Biochemist: A phenylalanine on our target, myosin light polypeptide 6, sits among aromatic side chains of a 90-residue minibinder.

The target sequence is: MCDFSEEQTAEFKEAFQLFDRTGDGKILYSQCGDVMRALGQNPTNAEVMKVLGNPKSDEMNLKTLKFEQFLPMMQTIAKNKDQGCFEDYVEGLRVFDKEGNGTVMGAEIRHVLVTLGEKMTEEEVEQLVAGHEDSNGCINYEELVRMVLSG

The starting binder, our first reference, is: SEVIRRVLREGLRELGVPEEDVEEVVDYYAERFERYLARYEGLSDEEIERRIRAFFLYFPRWLAKLMEERYYRRLLRELRREKRGGRPRR

Structure prediction before any mutation:
């Protein structure tokens, strides 16, 4: 198992500092998951709560953490994360490809993201989908997955 | 089929779909899975169950990854722009 490189750690610290509204070197517990997701991890909300020590809901906007506390939490999320590969994502989306032609209707993706997506808002869903629909409302899902994975 | 619907119902409940919505969501996904799985000849009920459960084990995490590239990277770019200040928007 490898620790993060100096370059990665510097990137993480820069992003952490951008979420630090007050400039005091700390973020709120409620921001922890957002910072992790902005840095390329996709923990569930339950996983985020676990690394924070299962705080009460009223503590989430009161308690804070420093970068030195954040970094080990990030390592915990990255180490134990089961991540899909290109083929896994494509196969999941193929369930909705009615014609077997490599596309799905955007309406299908919106429904899936709303019904099965964790804590996704309609705005988040629309921003994802609207950028990838063609004039017929269809999405080439291999292209979508490739773009997301490349970053 | 009844295997597809049973497994979907179990999976949707584990994901936290409200009980009043479960049957409607099952109907939606059952139609899709029946069509999808029909492309594979000779699947046993066990194989069908395994494929549906693999979908529920992995797909929500995969969707979160997808959203991360779109939503949170945009958020990070906006925060960087605000920190630099002053630049006119188009």

How should I picture the site?

Structural biologist: That is the target's F96, in a hydrophobic patch against binder helices 2 and 3. Every structure and binding effect we discuss is predicted by computation rather than measured in a laboratory.

Biochemist: The first step is L15E, in helix 1. What happens?

Structural biologist: The modelled interface improves, and this becomes the reference. Leucine only grazed the target's L116. Glutamate rests against it and hydrogen-bonds to the backbone of target N45, while its own backbone also bonds to that residue. N45 begins a helix, where free backbone NH groups probably welcome a carboxylate. Elsewhere, binder V25 reaches target T115, and binder Y58 reaches target D82 and Q83.

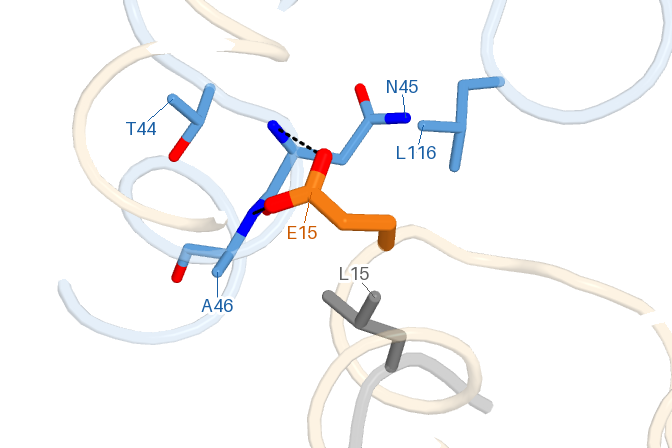
L15E near target T44, N45, A46 and L116, with the old binder laid onto the new pose, the old side chain gray, the new one orange and target residues blue. Throughout, dashed lines are the polar contacts of just the one model drawn; the description keeps to bonds found in a majority of the models.

Biochemist: What about W62F, in helix 3?

Structural biologist: Predicted binding is stronger, so the change is carried forward. Both rings contact the target's Y89, L93, L144, V145 and V148, so the partners alone don't explain it. Perhaps the smaller ring, lacking a polar NH, fits this hydrophobic pocket more comfortably. Binder M67 also gains contact with target L113 and G117.

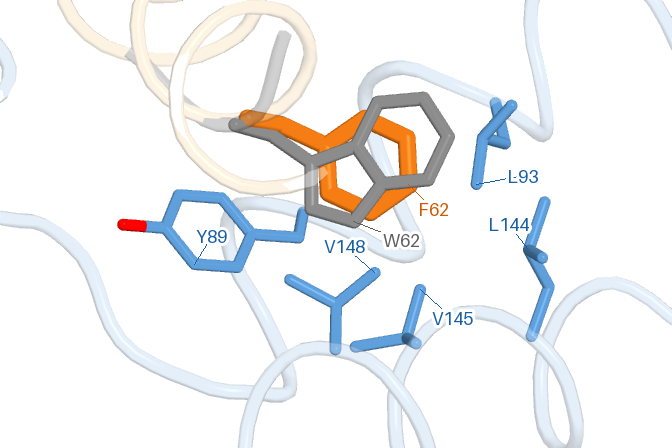
W62F among target Y89, L93, L144, V145 and V148.

Biochemist: And V25A, in helix 2?

Structural biologist: The prediction hardly moves, and the reference stays. Valine leans on the target's T115, whereas the shorter alanine has no steady partner, suggesting that this contact contributes little.

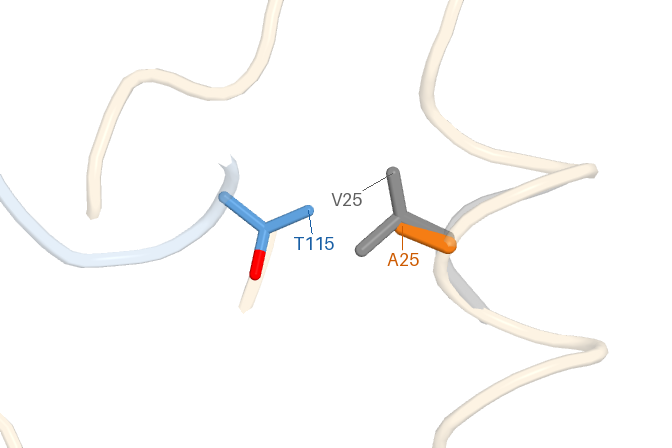
V25A beside target T115.

Biochemist: How does R39E, a charge reversal in helix 2, fare?

Structural biologist: It is computed to be neutral and isn't kept. Arginine hydrogen-bonds to the backbone of target D97 but sits near the positive target R94. Glutamate engages neither, so losing a bond may offset relieving a repulsion.

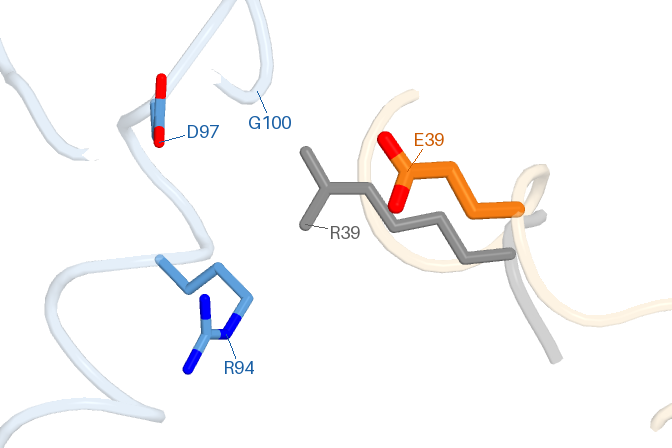
R39E near target R94, D97 and G100.

Biochemist: What does Y36N do, one turn earlier?

Structural biologist: Predicted binding is about the same, so tyrosine remains. It hydrogen-bonds to the target's E91 and lies against E91, R94 and V95. Asparagine keeps only V95. Binder Y71 picks up target E124, but the contacts don't clearly explain the tolerance.

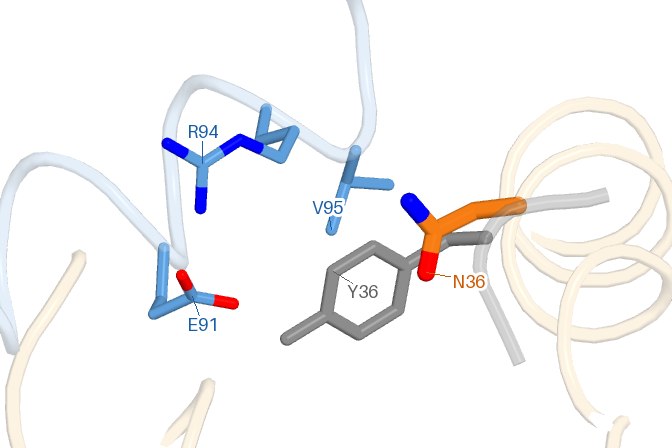
Y36N with target E91, R94 and V95.

Biochemist: And an uncharged side chain at 39, with R39N?

Structural biologist: The calculation has no preference, and the reference holds. Asparagine gives up both the bond to target D97 and the proximity to target R94. With positive, negative and neutral residues faring alike, charge here seems unimportant.

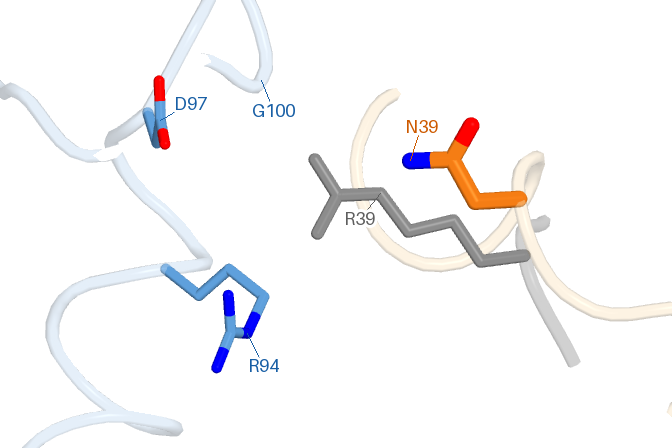
R39N near target R94, D97 and G100.

Biochemist: What if E15L puts leucine back in helix 1?

Structural biologist: The modelled interface deteriorates, so glutamate stays. In the reference it bonds to the backbone of target N45 and A46. Leucine's side chain cannot do that, and merely brushes target L116 and E118. Binder Y29 also loses its hydrogen bond to target T115. This supports reading glutamate as a polar anchor.

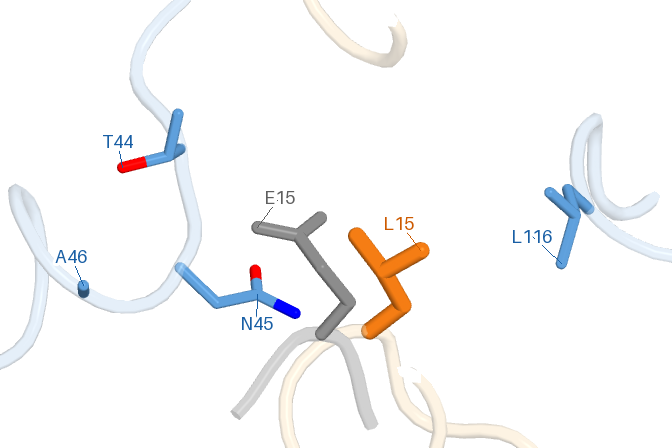
E15L beside target T44, N45, A46 and L116.

Biochemist: How about R32K, in helix 2?

Structural biologist: It is predicted to bind about equally well, and we keep arginine. Either residue lies against the target's F96 and forms a salt bridge with its E108, so a long, positive side chain apparently serves in either form.

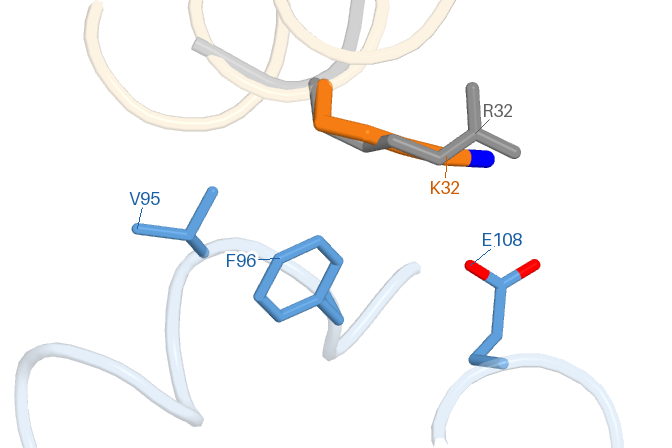
R32K with target V95, F96 and E108.

Biochemist: And the same exchange in the C-terminal tail, R87K?

Structural biologist: The computed result is level, leaving the reference in place. Neither side chain touches the target consistently, which probably explains the indifference.

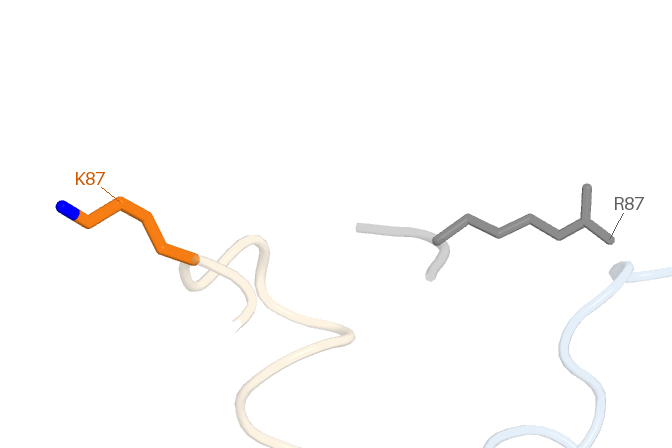
R87K, with the old binder laid onto the new pose and no target residue close enough to draw.

Biochemist: What comes of A64Y, in helix 3?

Structural biologist: It is favored by the calculation and joins L15E and W62F in the reference. Alanine touched only the target's N42. Tyrosine keeps that contact, extends to target R37 and G117, and hydrogen-bonds to target N45. The ring plausibly fills spare room while its hydroxyl suits the polar surroundings. Binder K65 also gains a hydrogen bond to target N42.

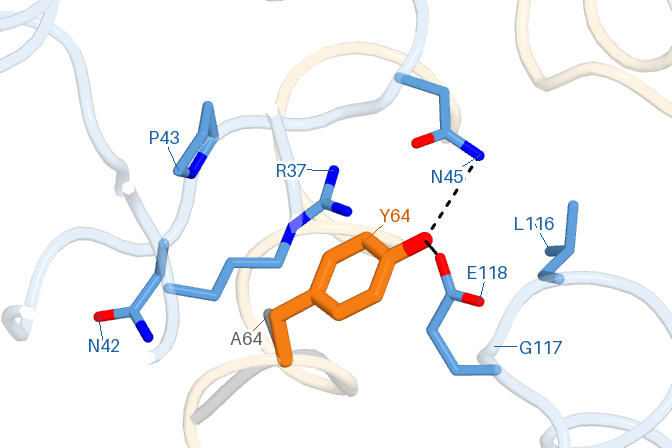
A64Y among target residues including R37, N42, N45 and G117.

Biochemist: What does the charge reversal E15K do?

Structural biologist: Predicted binding is much weaker, and the change is dropped. Lysine still touches target L116 and forms a salt bridge with target E118, but the hydrogen bonds to target N45 and A46 vanish. Its ammonium group cannot accept bonds from backbone NH groups, and the new bridge apparently cannot compensate. Binder R61 also lets go of target N42 and loses its backbone bond to target Q83.

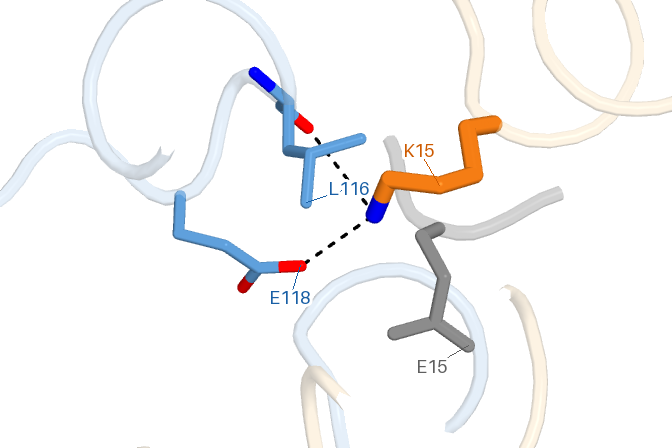
E15K near target L116 and E118, with the old binder laid onto the new pose.

Biochemist: And R89Q, in the tail?

Structural biologist: It makes no appreciable difference to predicted binding and isn't adopted. Neither arginine nor glutamine has a lasting target partner, so the charge seems dispensable here.

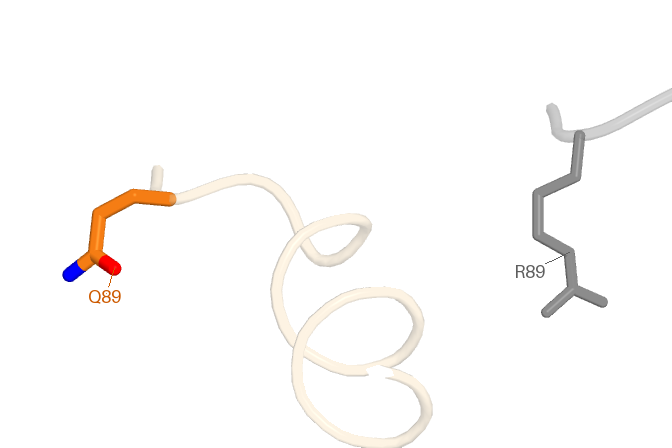
R89Q, with the old binder laid onto the new pose and no target residue within drawing range.

Biochemist: How does K83R fare, late in helix 3?

Structural biologist: The modelled interface is about as good as before, so lysine stays. Both residues rest on the target's L18, presumably through the hydrocarbon stretch they share.

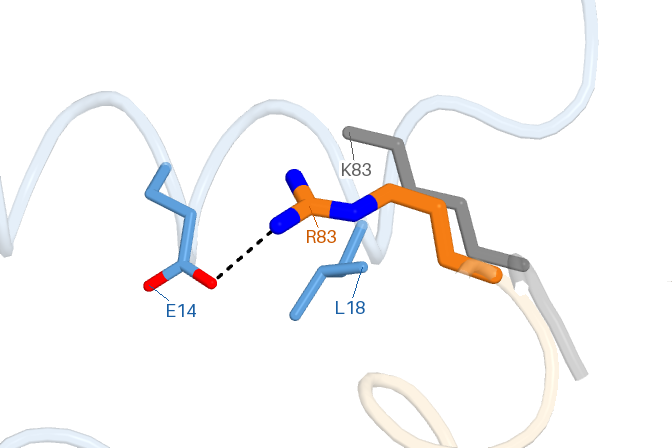
K83R beside target E14 and L18.

Biochemist: What about E68H, midway along that helix?

Structural biologist: It is neither favored nor disfavored by the calculation, and the reference stands. Glutamate's hydrogen bond to target N42 gives way to histidine's bond to the backbone of target R37, possibly an even trade.

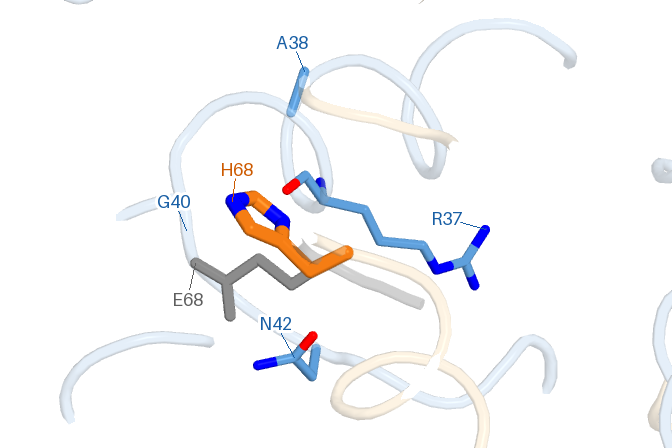
E68H with target R37, A38, G40 and N42.

Biochemist: And V25S, a polar residue in helix 2?

Structural biologist: Predicted binding holds steady, and valine is retained. Like alanine, serine loses the contact with target T115. Binder Y28 and Y29 gain packing against target F96 and V112, respectively, with no evident net benefit.

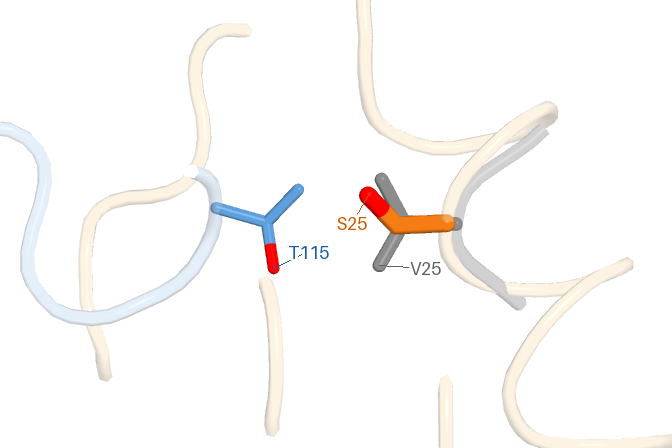
V25S beside target T115.

Biochemist: What does L76I do in helix 3?

Structural biologist: This step is computed to be neutral, so leucine remains. Leucine touches the target's A15, and isoleucine adds its L18 and A38. The contacts don't explain why that broader packing brings no gain.

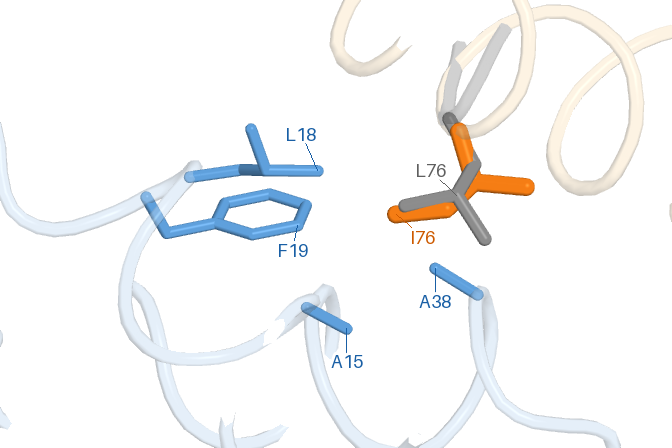
L76I among target A15, L18, F19 and A38.

Biochemist: And Y36F, removing a hydroxyl in helix 2?

Structural biologist: The prediction is essentially unchanged, as is the reference. Phenylalanine preserves the packing against target E91, R94 and V95 but loses the hydrogen bond to E91. Together with Y36N, this suggests the bond is dispensable.

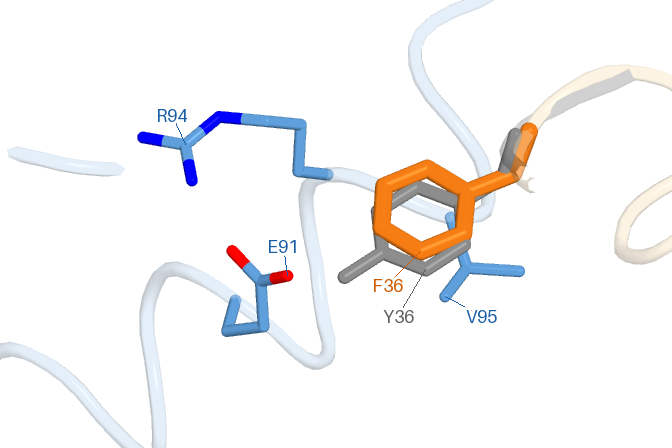
Y36F with target E91, R94 and V95.

Biochemist: Which design comes out best overall?

Structural biologist: L15E/W62F/A64Y, which has a confidently modelled interface and is predicted to bind far better than the start.

Its sequence is: SEVIRRVLREGLREEGVPEEDVEEVVDYYAERFERYLARYEGLSDEEIERRIRAFFLYFPRFLYKLMEERYYRRLLRELRREKRGGRPRR

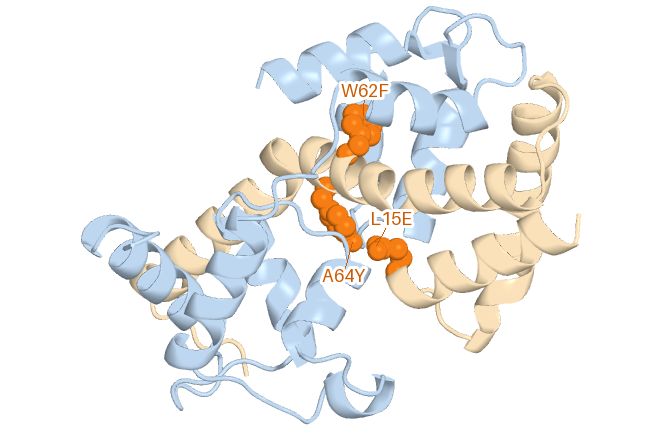
The whole final complex, with the target pale blue, the binder pale orange and the L15E/W62F/A64Y side chains as orange spheres.

Biochemist: So what does this target want from a binder?

Structural biologist: The predictions favor glutamate at binder position 15, bonding to the target backbone at N45 and A46. They prefer phenylalanine to tryptophan at 62, in the pocket around target L93 and V145, and tyrosine to alanine at 64, reaching target N45 and G117. Binder Y29, F55 and F59 cover target F96, though no step tests their importance.

Binder positions 25, 32, 36, 39, 68, 76 and 83 tolerate the individual changes tried, as does the tail, so an extra contact need not mean stronger predicted binding. What the predictions advise against is giving up the carboxylate at 15, whether for leucine or, above all, for lysine.